# Nanobody variants against a clostridial ACT domain-containing protein

Target, an ACT domain-containing protein from Clostridia: MAIKQLTVFIQNKKGSVASVTEILSKNNVNLRALSIAETQDFGILRIVVNDNQTAEKVLTENGYLIKNIDIVGVKIGDEPGQLTSALNVLDYAGINVEYLYAFMARTEKHAYVVLRVEENEEAECVLTNAGFKLITQADVDKL

Starting nanobody, numbered sequentially along the chain: DVQLVESGGGLVQPGGSLRLSCAASESIENVLYIAWYRQGPGEQRELVAVIESNGDTAYADSVKGRFTISRDNAKNMVYLLMSNLRPEDTAVYYCNRGSRGPWGQGTQVTVSS

Structure prediction before any mutation:
């Protein structure tokens, strides 16, 4: 049930993120989730989009070095502690979460989060057994 | 700041192989990524390969399938194994934890018959 993330390696300089988003916009690619990890020297832009194939093509054509990976998506309720509960379930199972970030859009009662783990199938099984609902790429496309 | 020193360049025939080394002065375990760049005569420096802290890699299309980046966290080393070298791979190669300076001296790779 994994969804696709594009990892884009960018210089940490003025306008770098804006340039990526502009390229995506010009090619009718909708950005669903975004996170940047950075130091003073460089940045890693992680994105989830509605048209992964087009995004990969156009960013590569514009000289960006990118990587496509599978990532776990989880639907989180709006009550306090729902994210903590999901993370505790993974921690109890011995599953390390390398990073996570949220979708830009949410419903009135739910938010959507993506998680980077070493073994996607293991994390998906643990989360569903604990009652959490996973997100599919079709769900990403409809948001 | 982590200091990075390149080595392992040399003269090689087309089709040959070479392994470049990048020695770090400090632990590289938590550095977001370390990358190899190259700069040919009169050209701008270009990013050719990346290795992230979790071991994931990415490559420029021009070197994909021919170059392999790897890391040894215990030795604070990053390597670039270059195979099936071509004259257009001739450049000074630099390793860095981003596109920012300071850049090291680099290591010259020359592919010539």
């Amino acid at each position: 049930m994994a969804i696709k993330q594009l990892t884009v390696f960018i210089q940490n300089k003025k306008g770098s993120v804006a340039s990526v988003t502009e390229i995506l916009s010009k090619n009718n690619v909708n950005l669903r989730a975004l996170s940047i990890a950075e130091t003073q020297d460089f940045g890693i832009l992680r994105i989830v989009v509605n048209d992964n194939q087009t995004a990969e093509k156009v960013l590569t054509e514009n000289g960006y070095l990118i990587k496509n990976i599978d990532i776990v998506g989880v639907k989180i309720g709006d009550e306090p502690g729902q994210l903590t509960s999901a993370l505790n379930v993974l921690d109890y199972a011995g599953i390390n979460v390398e990073y996570l970030y949220a979708f830009m859009a949410r419903t009135e009662k739910h938010a959507y989060v993506v998680l980077r783990v070493e073994e996607n199938e293991e994390a998906e099984c643990v989360l569903t057994n604990a009652g959490f609902k996973l997100i599919t790429q079709a769900d990403v496309d409809k948001l | 700041d982590v200091q990075l020193v390149e080595s392992g360049g040399g003269l090689v025939q087309p089709g040959g192989s070479l392994r470049l080394s990048c020695a770090a002065s400090e632990s590289i375990e938590n550095v977001l990524y370390i990358a190899w760049y190259r700069q040919g005569p009169g050209e701008q420096r270009e990013l050719v390969a990346v290795i992230e802290s979790n071991g994931d890699t990415a490559y420029a299309d021009s070197v994909k399938g021919r170059f392999t980046i790897s890391r040894d966290n215990a030795k604070n080393m990053v390597y670039l194994l270059m195979s099936n070298l071509r004259p257009e791979d001739t450049a000074v190669y630099y390793c860095n934890r981003g596109s920012r300076g300071p850049w090291g001296q680099g290591t010259q790779v020359t592919v010539s018959s």

All structures and binding effects described here are computed, not measured.

## Glu52→Asp + Arg100→Lys

Against the starting parent, Glu52→Asp + Arg100→Lys is predicted to leave a poorer binder. These edits in CDR2 and CDR3 shorten the side chains while keeping their charges. Neither design settles into a reliable pose, so contacts cannot explain the loss. The parent stays.

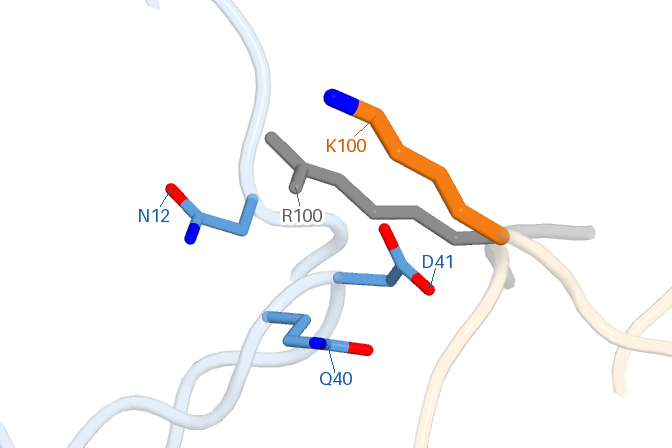
Binder Arg100→Lys near target Asn12, Gln40 and Asp41, with the old side chain gray, the new one orange and target residues blue. These views use one predicted model apiece and draw its polar contacts as dashes; the text counts only contacts that most of the models share.

## Asn54→Leu + Gly101→Ala

My read on Asn54→Leu + Gly101→Ala is a large predicted gain in affinity. A well-defined pose appears, with CDR2 Leu54 resting against target strand residues Glu98, Tyr99 and Arg116. Leucine plausibly suits the aromatic ring and the nonpolar stretches of the charged side chains. CDR3 Ala101 makes no lasting contact but could restrain its loop, so neither edit takes sole credit. This variant becomes the parent.

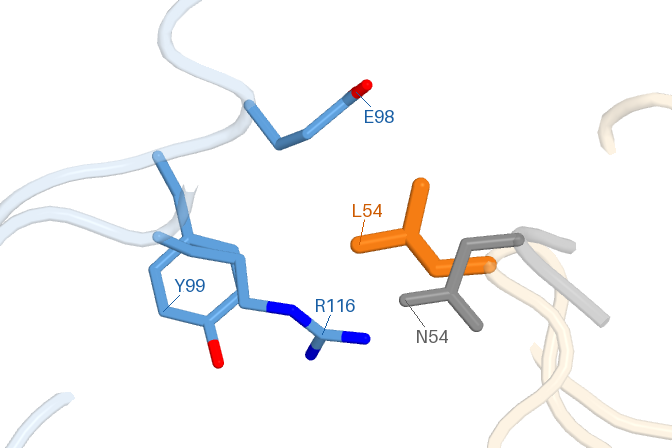
Binder Asn54→Leu with target Glu98, Tyr99 and Arg116.

## Leu32→Val + Gly98→Val

Relative to the parent, Leu32→Val + Gly98→Val seems to strongly disfavor complex formation in the model. In the parent, CDR1 Leu32 lies against target Ala37, Glu38, Gly43 and Ile44, while CDR3 Gly98 grazes target Phe42. The variant has no dependable pose. Valine may be too short at 32, or too restrictive for the backbone at 98. Both edits are dropped.

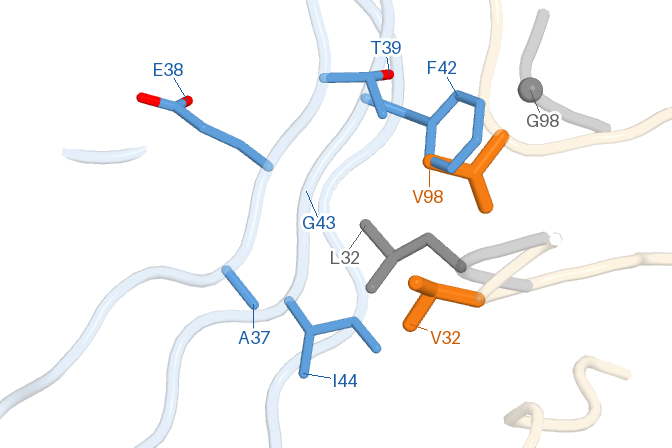
Binder Leu32→Val + Gly98→Val laid onto the parent's pose, near target Ala37, Glu38, Thr39, Phe42, Gly43 and Ile44.

## Ala58→Asp + Ser99→Tyr

For the complex, Ala58→Asp + Ser99→Tyr is predicted to be a sharply affinity-reducing change. The parent's CDR2 Ala58 sits against target Phe9, Leu65 and Ile66, and CDR3 Ser99 hydrogen-bonds to the backbone of target Asn12. The variant's pose is uncertain. Burying a charge among hydrophobic residues is a likely cost, though tyrosine's bulk may also matter. The parent is kept.

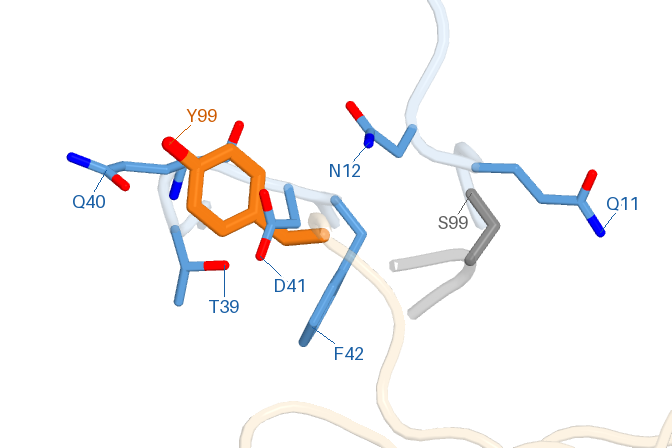
Binder Ser99→Tyr laid onto the parent's pose, near target Gln11, Asn12, Thr39, Gln40, Asp41 and Phe42.

## Val50→Thr

Against the parent, Val50→Thr is expected to leave a much poorer binder. CDR2 Val50 presses on target Phe9, and with threonine no reliable pose remains. The edit keeps the shape but swaps a methyl for a hydroxyl, which suggests that this contact needs to be nonpolar. Valine stays.

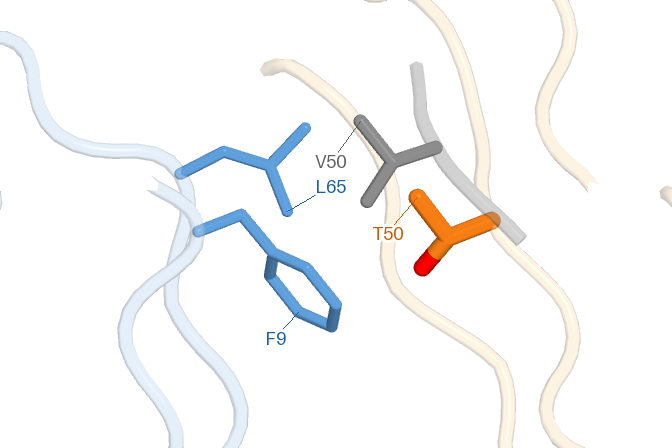
Binder Val50→Thr near target Phe9 and Leu65.

## Tyr33→Ala

My read on Tyr33→Ala is a probable gain in predicted affinity. CDR1 Tyr33 contacts target Phe9, Phe42 and Ile44 and hydrogen-bonds to the backbone of target Ile10. Alanine keeps only Phe42. Elsewhere, binder Ala35 now reaches Phe42 and the backbone of binder Ala101 bonds to target Asp41, while framework Leu47 loses target Gln11. Removing the ring may let the surfaces seat better, despite the contacts given up. Ala33 is carried forward.

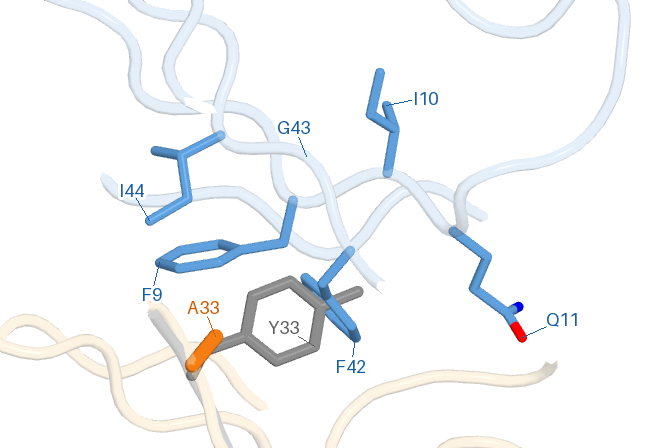
Binder Tyr33→Ala with target Phe9, Ile10, Gln11, Phe42, Gly43 and Ile44.

## Tyr59→Leu + Arg97→Asn

Relative to the parent, Tyr59→Leu + Arg97→Asn seems to disfavor the modelled complex. CDR2 position 59 only brushes target Leu65 with either side chain. In CDR3, Arg97 forms a salt bridge with target Asp41, whereas the short, neutral asparagine merely grazes target Thr39. Binder Ala101 also loses its bond to Asp41. Losing this grip on Asp41 is the likelier cause, though it is not isolated. Neither edit is kept.

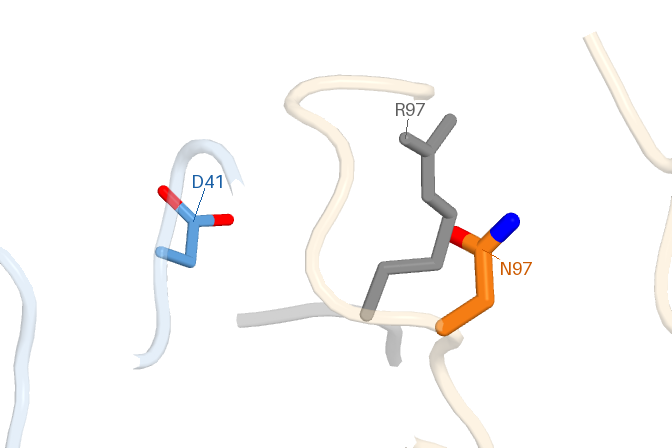
Binder Arg97→Asn near target Asp41.

## Leu54→Gln + Asp56→Val + Thr57→Trp + Gly98→Arg

For the complex, Leu54→Gln + Asp56→Val + Thr57→Trp + Gly98→Arg is computed to be affinity-reducing. In CDR2, Gln54 keeps target Glu98 but loses target Tyr99 and Arg116. Val56 trades the aspartate's salt bridge with Arg116 for packing on target Thr7, Lys67 and Ile69, and Trp57 leans more fully on Lys67.

CDR3 Arg98, where glycine made only glancing contact, bonds to target Gln40 and pairs with target Asp41. Binder Ser99 and Arg100 also engage Asp41 as Ala101 lets go, and binder Glu52 pairs with target Arg46. These additions apparently fail to make up for what is lost, perhaps chiefly around Arg116. The parent stands.

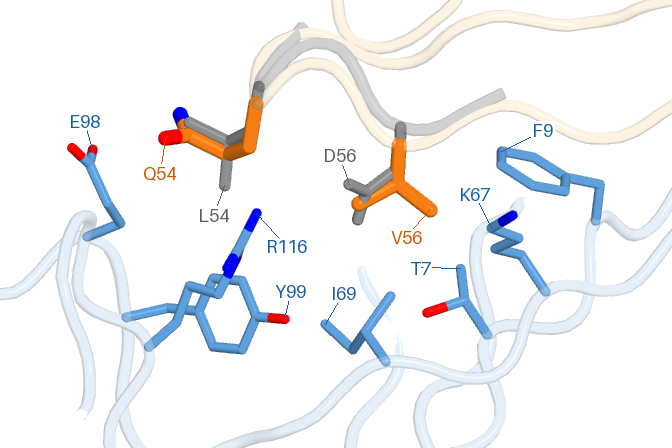
Binder Asp56→Val + Leu54→Gln with target Thr7, Phe9, Lys67, Ile69, Glu98, Tyr99 and Arg116.

## Glu52→Ser + Ser99→Glu

Against the parent, Glu52→Ser + Ser99→Glu is predicted to give a better binder. In CDR2, Ser52 keeps target Phe9, gives up target Ile44 and removes a charge from beside these hydrophobic residues. In CDR3, Glu99 packs against and hydrogen-bonds to target Gln11, which serine only skimmed. Framework Tyr37 engages Gln11 in the same ways, and binder Arg100 bonds to the backbone of target Gln40, while binder Ala101 loses its bond to target Asp41. Either the removed charge or the network around Gln11 could explain the gain. Both edits join the parent.

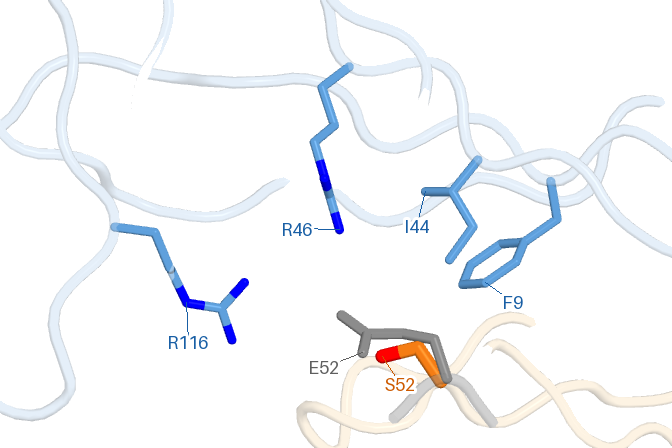
Binder Glu52→Ser with target Phe9, Ile44, Arg46 and Arg116.

## Ala33→Tyr + Asp56→Trp + Ala58→Ile + Arg100→Glu

My read on Ala33→Tyr + Asp56→Trp + Ala58→Ile + Arg100→Glu is a large predicted loss in affinity. No trustworthy pose survives. The edits enlarge the binder's alanines against target Phe42 and Phe9, remove the salt bridge to target Arg116, and replace the arginine bonded to target Gln40 with an acid. Crowding and charge mismatch are both plausible but cannot be separated. All are discarded.

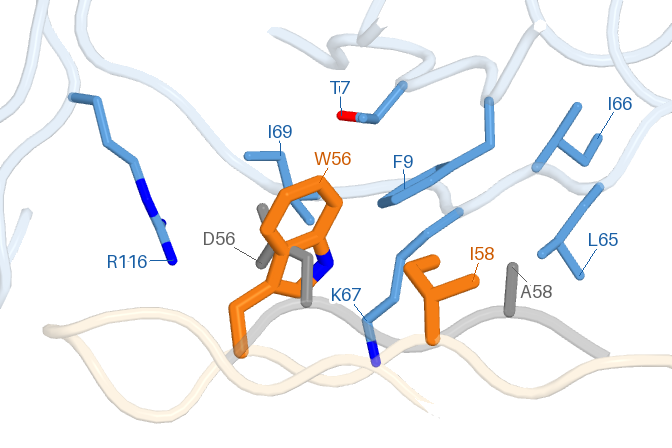
Binder Asp56→Trp + Ala58→Ile near target Thr7, Phe9, Leu65, Ile66, Lys67, Ile69 and Arg116.

## Leu32→Ile + Asp56→Ala

Relative to the parent, Leu32→Ile + Asp56→Ala seems to strongly disfavor the predicted complex. Binder Ile32 retains leucine's contacts with target Ala37, Glu38, Thr39 and Ile44 but misses Phe42. Binder Ala56 cannot pair with target Arg116 and just grazes target Phe9. Binder Tyr37 also loses its packing on target Gln11, and binder Arg100 its bond to target Gln40. The missing salt bridge is a reasonable suspect, though isoleucine's different branching may contribute. The parent remains.

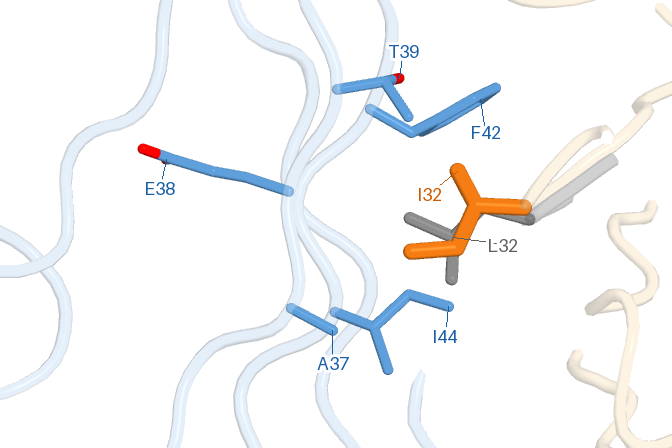
Binder Leu32→Ile with target Ala37, Glu38, Thr39, Phe42 and Ile44.

## Val50→Gln + Tyr59→Phe + Arg97→Gln + Ala101→Gln

For the complex, Val50→Gln + Tyr59→Phe + Arg97→Gln + Ala101→Gln is modelled as severely affinity-reducing. The pose becomes unreliable. Binder Gln50 brings a polar group to where valine meets target Phe9, Phe42 and Leu65, and binder Gln97 lacks the charge to pair with target Asp41. Both echo earlier losses, making them likelier causes than the edits at binder positions 59 and 101, which have little target contact. None is retained.

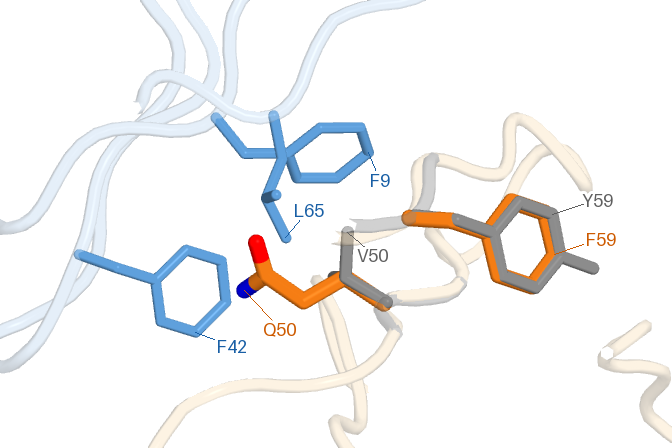
Binder Val50→Gln + Tyr59→Phe near target Phe9, Phe42 and Leu65.

## Arg100→Asn

Against the parent, Arg100→Asn is predicted to leave binding essentially unchanged. The CDR3 arginine's hydrogen bond to the backbone of target Gln40 gives way to light contact with target Gln40 and Asp41. That bond therefore appears dispensable. The parent is not replaced.

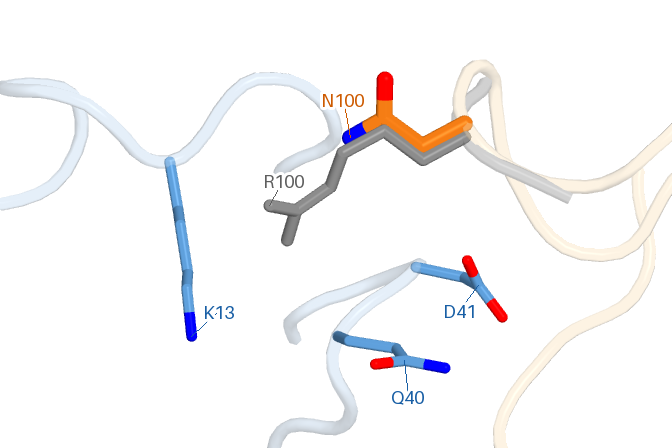
Binder Arg100→Asn near target Lys13, Gln40 and Asp41.

## Leu32→Phe + Ala35→Phe

My read on Leu32→Phe + Ala35→Phe is a steep fall in predicted affinity. In CDR1, Phe32 keeps target Ala37 and Thr39 but loses Glu38, Phe42 and Ile44, while Phe35 meets target Phe42 just as alanine does. Binder Val50 loses Phe42, and binder Glu99 loses its hydrogen bond to target Gln11. The added rings probably wedge the surfaces apart. Both edits are set aside.

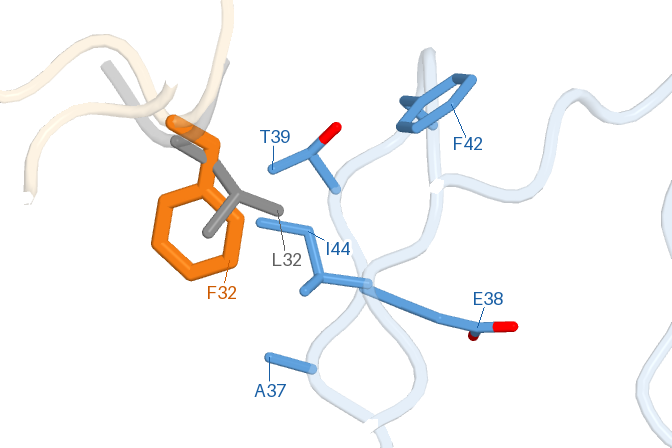
Binder Leu32→Phe with target Ala37, Glu38, Thr39, Phe42 and Ile44.

## Val31→Ile + Ser53→Asp + Thr57→Ala + Arg100→Asn

Relative to the parent, Val31→Ile + Ser53→Asp + Thr57→Ala + Arg100→Asn seems to favor complex formation in the model. CDR1 position 31 and CDR2 position 53 have no stable target contact before or after. CDR2 Ala57 still skims target Lys67 but no longer Phe9. Binder Asn100 again gives up the bond to target Gln40, and binder Leu32 loses target Phe42. The contacts do not explain the gain, and Arg100→Asn alone is predicted to be neutral. All four edits are carried forward.

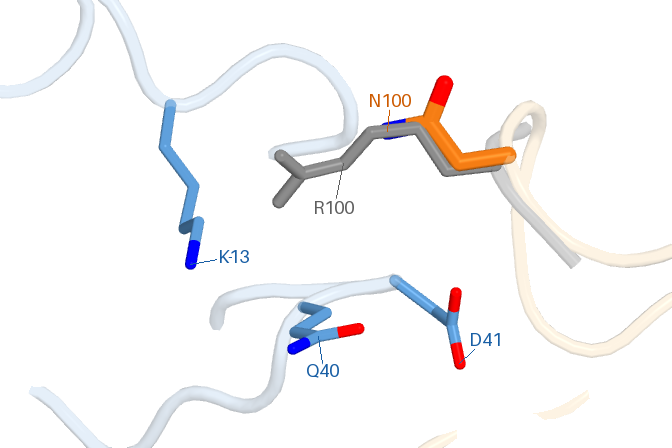
Binder Arg100→Asn in this combined variant, near target Lys13, Gln40 and Asp41.

## The resulting design

This last variant is the best overall, with a confidently modelled interface and far better predicted binding than the start. It carries Val31→Ile + Tyr33→Ala + Glu52→Ser + Ser53→Asp + Asn54→Leu + Thr57→Ala + Ser99→Glu + Arg100→Asn + Gly101→Ala.

Final sequence: DVQLVESGGGLVQPGGSLRLSCAASESIENILAIAWYRQGPGEQRELVAVISDLGDAAYADSVKGRFTISRDNAKNMVYLLMSNLRPEDTAVYYCNRGENAPWGQGTQVTVSS

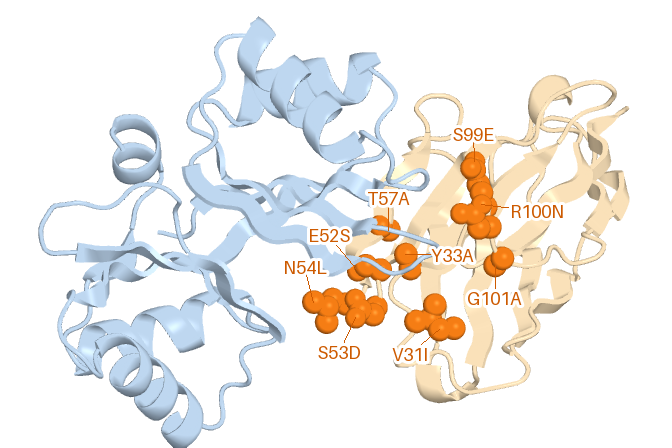
The whole final complex, with the target pale blue, the binder pale orange and side chains that differ from the start as orange spheres.

## What this target wants

The predictions favor compact, mostly nonpolar side chains over target Phe9, Phe42 and Leu65: binder Val50, alanines at 33, 35 and 58, and a small, uncharged Ser52, with framework Leu47 alongside. They also favor binder Leu32 against target Ala37 to Thr39 and Ile44, and binder Leu54 against target Glu98, Tyr99 and Arg116.

Around this core they favor matched polar partners: binder Asp56 for target Arg116, binder Arg97 for target Asp41, and binder Tyr37 and Glu99 for target Gln11. Binder position 100 accepts arginine or asparagine.

The clearest things to avoid in the binder are threonine's polarity at 50 and tyrosine's bulk at 33, each tested alone. Combined edits also argue, less directly, against replacing Leu32, enlarging Ala35, adding charge or bulk at 58, and removing either salt bridge. Extra contacts do not by themselves improve predicted binding here.